Designing a minibinder for a Lichenihabitans response regulator

A tryptophan flanked by a proline and an arginine marks the binding site on this target, a response regulator from Lichenihabitans. The three sit in a loop, beside a helix that mixes hydrophobic and acidic side chains. The binder has 65 residues and faces this surface with two helices.

Target sequence: MDVRPTILVVDDEILLAEVACDIIDSAGMKAVFRRSIADALSYMAEHADNTVALFTDINLTSPMSGIELAVYVAEEWPHVAICVTSGISLDRPTRIPDKASFLTKPWRHEDILVFAETACGQPKAAG

Starting binder sequence: SRERERRIRKYERLIRERREALRRIEGDMEASRGDGRLLGYFIRKHIQYARALEWAQWRWREAKA

Folding the sequences together gives this model.
Amino acid sequence: MDVRPTILVVDDEILLAEVACDIIDSAGMKAVFRRSIADALSYMAEHADNTVALFTDINLTSPMSGIELAVYVAEEWPHVAICVTSGISLDRPTRIPDKASFLTKPWRHEDILVFAETACGQPKAAG
Amino acid sequence: SRERERRIRKYERLIRERREALRRIEGDMEASRGDGRLLGYFIRKHIQYARALEWAQWRWREAKA
């Protein structure tokens, strides 16, 4: 059984989800991706105890936005670190959880690694 | 090794796919001339996908080393 903490990536743009997961995997951390809010919530219902982070796009092709996903996850699973990303919004939305970080597209691979390493308890630059 | 060859083939496929995606985005940019907001969106998307291509190329080189 793989006991590594999991980072859940949510983006309906499959190429970008695959890139984010590949970056996380290259650093020895575990990533799983889902393309919809419904699939992300199904994953969390079964795996939340081992999930340490959510990296979600705002603009998903569903009635619910990634903002609503982030709010729900922050309330239901307070241990989960949250990063919200967007290719449309250039400013942090006021409705995302206070604890969530916001990352505009185009993001760099370092942006993903810093978020993932922090969420998994990897050594920080000050450490 | 077979593992190394699988990684090389994976990243060669990803490079081809990401180059094709960039060509489609370039077409979207051309089609968006005259709409500055939409053009700006596709310029940012092009940058994002160019970084994805560079990552696959770097991983491909790493797998060949």
């Amino acid at each position: 059984m793989d006991v590594r903490p999991t980072i859940l990536v949510v983006d309906d743009e499959i190429l970008l989800a695959e890139v984010a997961c590949d970056i996380i995997d290259s650093a020895g951390m575990k990533a799983v991706f889902r393309r919809s809010i419904a699939d992300a919530l199904s994953y969390m219902a079964e795996h939340a105890d081992n999930t340490v982070a959510l990296f979600t796009d705002i603009n998903l092709t569903s009635p619910m936005s990634g903002i609503e996903l982030a709010v729900y996850v922050a309330e239901e699973w307070p241990h989960v670190a949250i990063c919200v990303t967007s290719g449309i919004s250039l400013d942090r939305p006021t409705r995302i959880p206070d604890k969530a970080s916001f990352l505009t597209k185009p993001w760099r691979h370092e942006d993903i690694l810093v978020f993932a390493e922090t969420a998994c308890g990897q050594p920080k630059a000050a450490g | 090794s077979r593992e190394r060859e699988r990684r090389i083939r994976k990243y060669e496929r990803l490079i081809r796919e990401r180059r094709e995606a960039l060509r489609r985005i370039e077409g979207d940019m051309e089609a968006s001339r005259g709409d500055g907001r939409l053009l700006g969106y596709f310029i940012r998307k092009h940058i994002q996908y160019a970084r994805a291509l560079e990552w696959a190329q770097w991983r491909w080189r790493e797998a060949k080393a």

Each round makes one or two swaps in the working design, the best binder so far. Every structure and verdict here reflects how a prediction model sees the interface, and none comes from a laboratory measurement.

Round 1. What does p.Arg59His do near the end of the binder's second helix? Prediction: the variant is expected to be a far weaker binder. Arg59 rests against target Ser26, whereas histidine finds no lasting partner, perhaps because it is too short. Elsewhere, binder Tyr11 lets go of target Asp22, and binder Tyr49 loses its packing with target Glu13. A new hydrogen bond from binder Arg44 to the backbone of target Gly87 does not compensate.

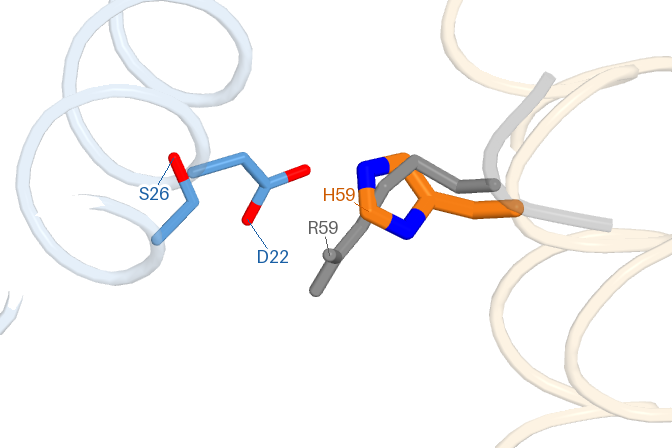
The p.Arg59His swap, with the old side chain in gray, the new one in orange, and target Asp22 and Ser26 in blue. Dashes in these pictures mark polar contacts in a single prediction; the text goes by what most predictions agree on, which may be fewer bonds.

Round 2. How does p.Lys10Asp + p.Tyr49Arg fare, with one swap in each helix? Prediction: it is predicted to bind far worse. Lys10 forms a salt bridge with target Asp22, while Tyr49 hydrogen-bonds to target Glu13 and covers target Leu15 and Leu16. The variant cannot be placed reliably. Aspartate may repel Asp22, and arginine may suit the leucines poorly, but the two effects cannot be separated.

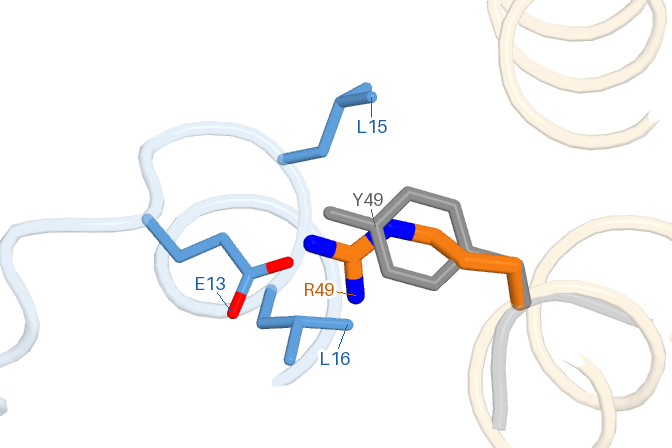
The p.Tyr49Arg swap, superimposed on the earlier design's pose, beside target Glu13, Leu15 and Leu16.

Round 3. What happens when p.Tyr49Phe + p.Trp55Ser alters two aromatic residues of the second helix? Prediction: the pair is predicted to destabilize the complex greatly. Phenylalanine lacks the hydroxyl that Tyr49 offers target Glu13. Serine has little of the surface of Trp55, which spans target Ile23, Ser26 and His109 and hydrogen-bonds to Asp22. No trustworthy arrangement emerges, and either loss could be responsible.

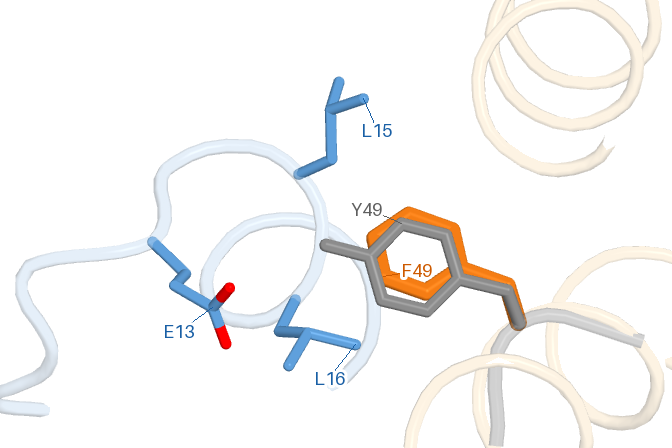
The p.Tyr49Phe swap with target Glu13, Leu15 and Leu16.

Round 4. Midway along the second helix, what comes of p.Gln48Phe? Prediction: modelled binding is far weaker. Gln48 fits among target Leu16, Pro106 and Trp107 and hydrogen-bonds to the Trp107 backbone. With phenylalanine, the binder's placement becomes uncertain. The ring is bulkier and cannot make that bond, so it plausibly crowds the site or leaves a backbone group without a partner.

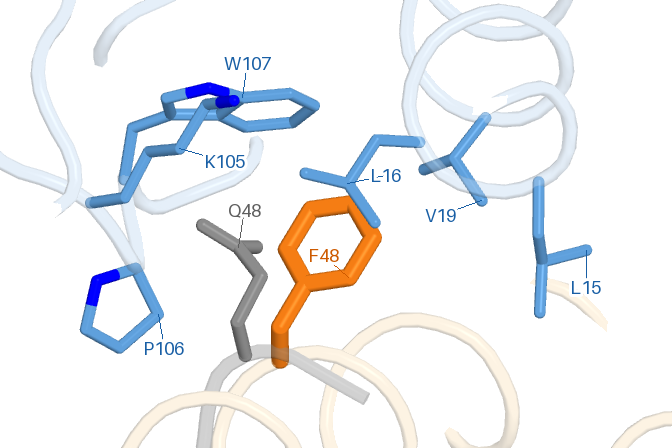
The p.Gln48Phe swap among target Leu15, Leu16, Val19, Lys105, Pro106 and Trp107.

Round 5. Earlier in that helix, how does the smaller ring of p.Tyr41His compare? Prediction: it is predicted to impair binding. Tyr41 lies against target Ile88, while histidine holds no stable contact. Binder Arg44 also leaves target Leu90, and binder Arg59 leaves target Ser26. The full tyrosine side chain may help seat the helix against this loop.

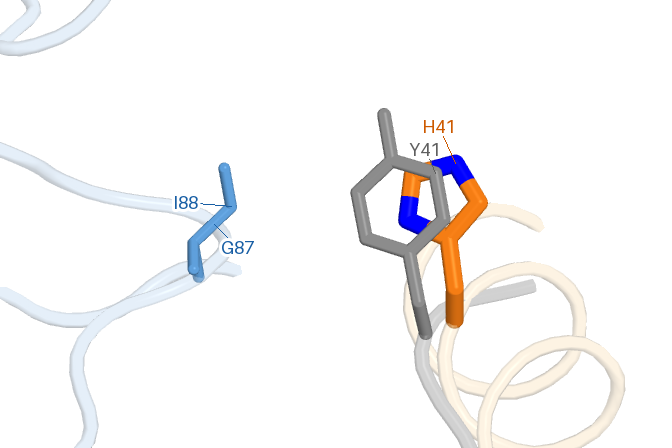
The p.Tyr41His swap near target Gly87 and Ile88.

Round 6. What if p.Lys45Asn + p.Arg59Ser removes two positive charges from the second helix? Prediction: the variant is predicted to bind far worse. In the working design, Lys45 forms a salt bridge with target Glu13, and Arg59 reaches target Ser26. The variant has no dependable pose. Short, neutral side chains may serve this acidic surface poorly, though neither swap is tested alone.

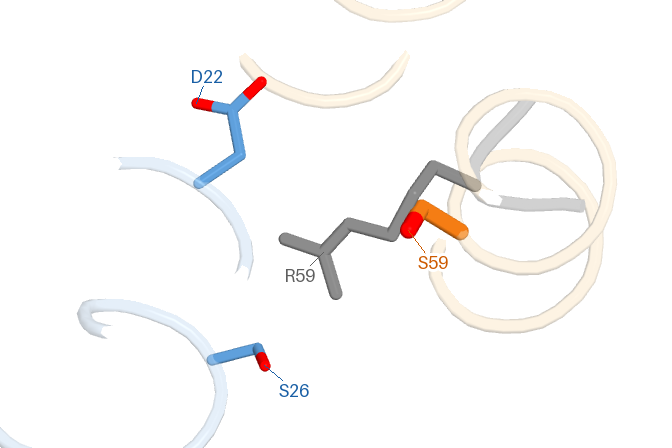
The p.Arg59Ser swap with target Asp22 and Ser26.

Round 7. How does the complex respond to p.Leu14His + p.Gln48Ile? Prediction: computed binding is much weaker. Leu14, in the first helix, only grazes target Glu18, whereas Gln48 bonds to the backbone of target Trp107. The new contacts cannot be read with confidence. Isoleucine, like phenylalanine in round 4, cannot supply that bond, which makes it the likelier cause, although histidine may contribute.

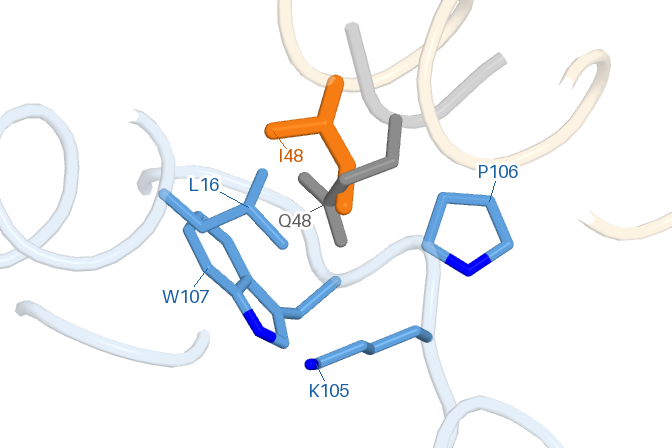
The p.Gln48Ile swap among target Leu16, Lys105, Pro106 and Trp107.

Round 8. What follows from p.Arg51Tyr + p.Ala56Thr in the second helix? Prediction: the pair is predicted to improve binding, and both swaps enter the working design. Arg51 hydrogen-bonds to the backbone of target Pro106 and lies against target Arg108, a like charge. Tyr51 leans on both and hydrogen-bonds to Arg108. Thr56 brushes target Val19, where alanine has no lasting contact. Binder Arg18 gains a salt bridge with target Glu18, while binder Lys10 loses its bridge to target Asp22. Relief of repulsion near Arg108 is a plausible explanation, but the credit belongs to the pair.

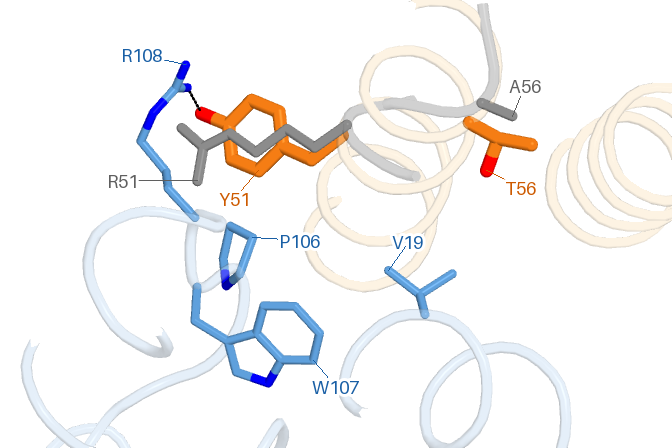
The p.Arg51Tyr + p.Ala56Thr swaps with target Val19, Pro106, Trp107 and Arg108.

Round 9. What is the effect of making a second-helix position polar with p.Ile47Gln? Prediction: expected binding is about the same, and the working design keeps Ile47. Both side chains rest on target Pro106. Glutamine's methylene groups probably provide enough nonpolar surface to meet the proline ring.

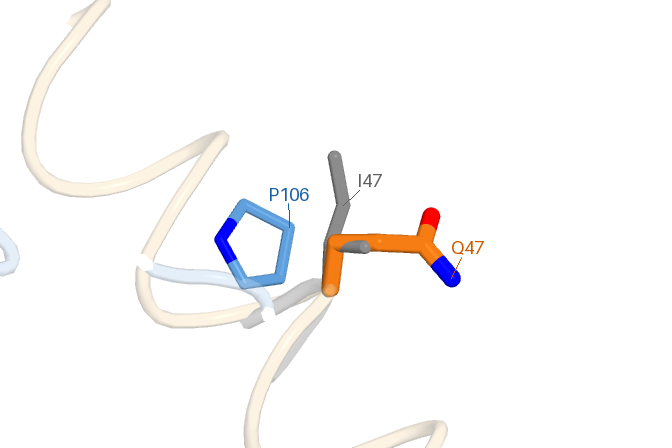
The p.Ile47Gln swap beside target Pro106.

Round 10. Where does p.Tyr11His + p.Gln48Val lead? Prediction: this is expected to be a far weaker binder. Tyr11, in the first helix, touches and hydrogen-bonds to target Asp22, and Gln48 bonds to the backbone of target Trp107. No convincing complex forms in the model. Valine's inability to make that backbone bond fits rounds 4 and 7, but histidine could also disturb the Asp22 contact.

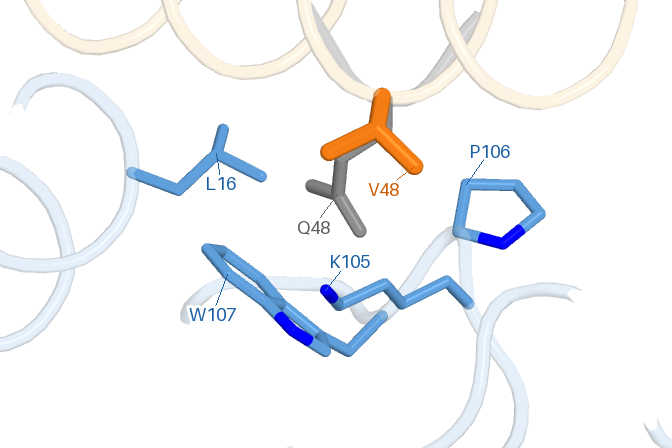
The p.Gln48Val swap among target Leu16, Lys105, Pro106 and Trp107.

Round 11. What do the two asparagines of p.Glu17Asn + p.Gln48Asn bring? Prediction: they are predicted to destabilize the complex. In the first helix, Glu17 sits near the like charge of target Glu18, and Asn17 just brushes target Leu15. Asn48 keeps glutamine's contacts with target Leu16, Pro106 and Trp107, including the backbone bond. These contacts do not explain the decline, though the retained amide may be why it is milder than with nonpolar residues at position 48.

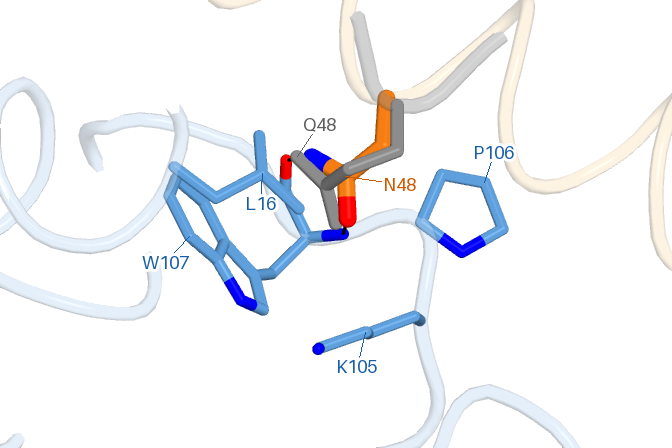
The p.Gln48Asn swap among target Leu16, Lys105, Pro106 and Trp107.

Round 12. How does p.Arg18Val play out in the first helix? Prediction: the variant is predicted to bind better, and it becomes the working design. Arg18 forms a salt bridge with target Glu18 and touches target Val19, while valine merely skims target Leu15. The gains appear elsewhere: binder Lys10 recovers its bridge to target Asp22, and binder Arg13 and Leu14 engage target Glu18 through a salt bridge and packing, respectively. Removing the long arginine may let the helix settle so that its neighbors reach the target.

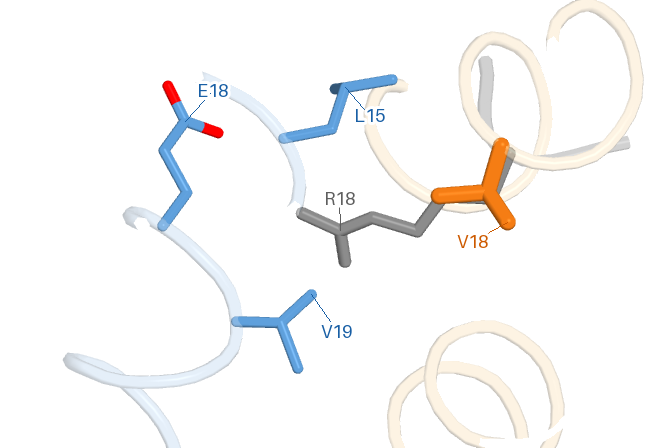
The p.Arg18Val swap with target Leu15, Glu18 and Val19.

Round 13. What happens when p.Tyr41Phe + p.Tyr51Pro replaces two tyrosines of the second helix? Prediction: the pair is predicted to impair binding severely. Tyr41 meets target Gly87 and Ile88, and Tyr51 spans target Pro106, Trp107 and Arg108, but neither replacement holds a contact. Binder Arg44 loses target Leu90 and Pro106, and binder Gln48 trades target Leu16 for Lys105. Proline probably distorts the helix, though the missing hydroxyl at position 41 may matter too.

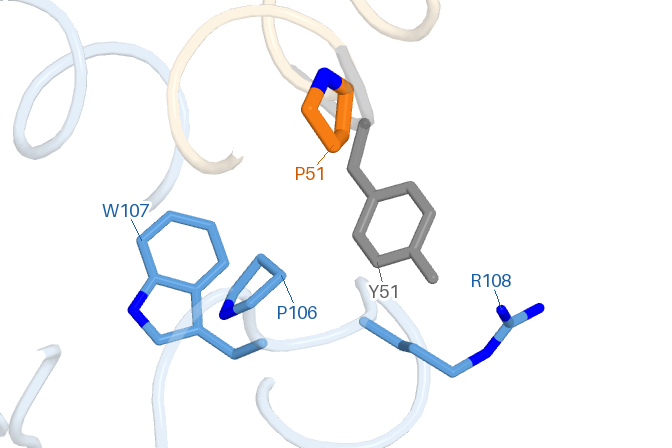
The p.Tyr51Pro swap beside target Pro106, Trp107 and Arg108.

Round 14. What should we expect of p.Arg7Ser + p.Thr56Phe? Prediction: modelled binding is essentially unchanged, and neither swap is kept. Position 7, in the first helix, has no stable partner with either residue. Phe56 settles against target Glu18 and Val19, where threonine only grazes Val19, and binder Val18 now packs against target Leu15. The added contact brings no evident benefit.

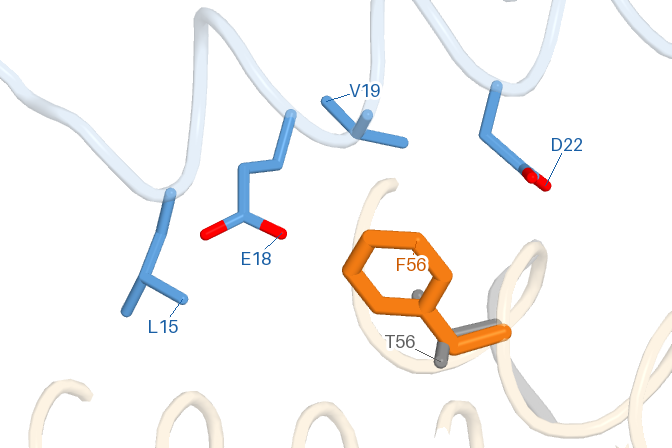
The p.Thr56Phe swap with target Leu15, Glu18, Val19 and Asp22.

Round 15. How do the smaller side chains of p.Glu17Ser + p.Trp55Asn perform? Prediction: computed binding is weaker. Ser17 touches target Leu15, as Glu17 now does. Trp55 covers target Val19, Ile23, Ser26 and His109 and hydrogen-bonds to Asp22, whereas Asn55 keeps only the Ile23 packing and bonds to His109. Losing the broad indole surface is the likelier cause, consistent with round 3, although neither round isolates it.

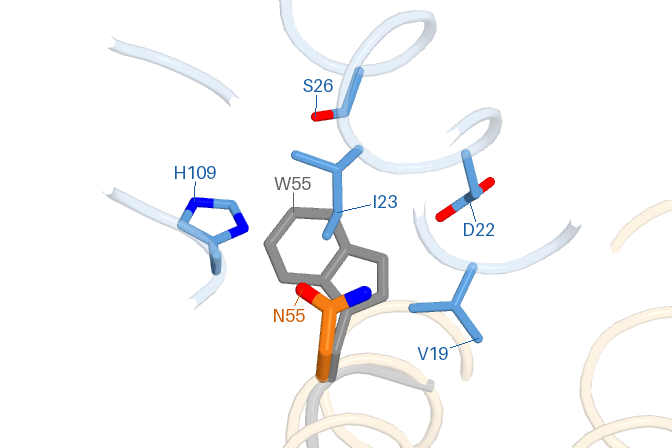
The p.Trp55Asn swap among target Val19, Asp22, Ile23, Ser26 and His109.

Round 16. What results from p.Glu17Asp + p.Tyr51Gln? Prediction: the variant is expected to bind about as well, and the working design stands. Asp17 preserves the contact with target Leu15, which binder Val18 now joins. Gln51 only skims target Pro106, Trp107 and Arg108 and lacks tyrosine's hydrogen bond. Unless the other changes compensate, the ring is dispensable, which fits the idea that removing a positive charge matters in round 8.

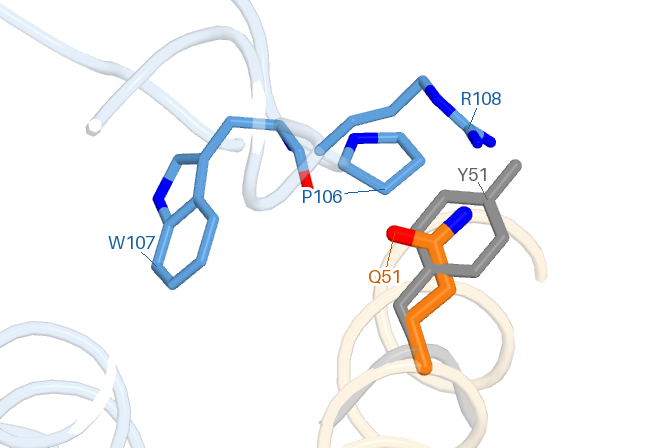
The p.Tyr51Gln swap beside target Pro106, Trp107 and Arg108.

Round 17. What does p.Ala21Gly do by taking a methyl group from the first helix? Prediction: modelled binding holds roughly level, and Ala21 stays. Alanine's faint contact with target Leu15 disappears, as does binder Tyr49's packing on the same leucine. This suggests some leeway in how Leu15 is covered.

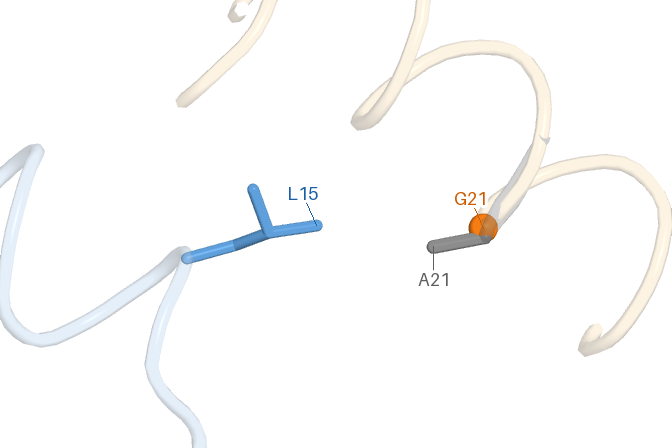
The p.Ala21Gly swap near target Leu15.

Round 18. How does p.Ile47Gln behave now that the binder carries Val18? Prediction: expected binding again hardly changes, and the swap is not adopted. Glutamine takes over isoleucine's place against target Pro106, just as in round 9, so the tolerance persists with the altered first helix.

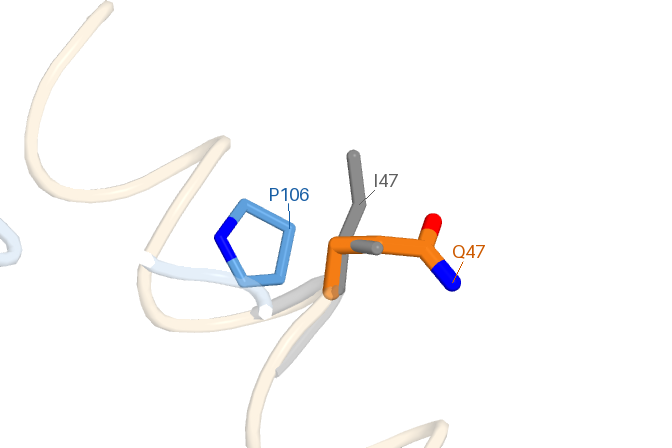
The p.Ile47Gln swap with target Pro106.

Round 19. What about p.Phe42Tyr + p.Ile47Gln, both in the second helix? Prediction: computed binding is much the same, and neither swap is carried forward. Gln47 again maintains the contact with target Pro106. Neither ring at position 42 engages the target steadily, so the added hydroxyl apparently has little to act on.

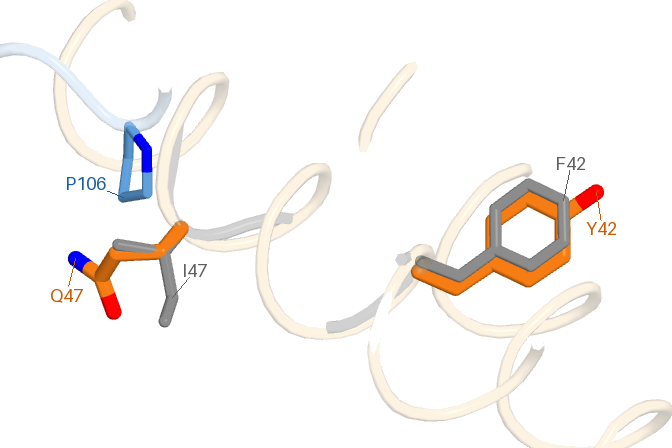
The p.Phe42Tyr + p.Ile47Gln swaps with target Pro106.

The best design overall is the working design from round 12, carrying p.Arg18Val + p.Arg51Tyr + p.Ala56Thr. It is predicted to bind far better than the starting binder, and its interface is modelled with confidence.

Final binder sequence: SRERERRIRKYERLIREVREALRRIEGDMEASRGDGRLLGYFIRKHIQYAYALEWTQWRWREAKA

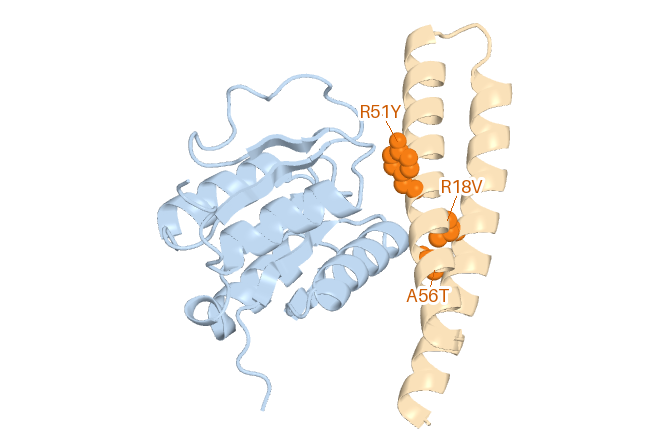
The whole final complex, with the target in pale blue, the binder in pale orange, and side chains that differ from the start as orange spheres.

What does this target want from a binder? The predictions favor a second helix that links the target's loops to its helical face. At its center, binder Gln48 supplies an amide for the backbone of target Trp107. Binder Trp55 spreads a broad ring over target Val19, Ile23, Ser26 and His109, and binder Tyr49 joins target Glu13 to the neighboring leucines, although both are tested only in paired swaps. At the ends, single swaps favor tyrosine at binder position 41 and arginine at 59 over histidine. In the final model, that arginine forms salt bridges with target Asp22 and Asp25.

Opposite target Arg108, the predictions lean toward an uncharged, helix-compatible residue at binder position 51, such as tyrosine or glutamine. In the first helix they favor valine over arginine at position 18, with binder Lys10, Tyr11 and Arg13 meeting target Asp22 and Glu18. Binder positions 7, 21, 42, 47 and 56 appear to allow some variation. The changes to avoid are those seen in the weaker predicted binders: nonpolar residues at 48, small ones at 55 or 59, proline at 51, and an acid at 10 combined with arginine at 49.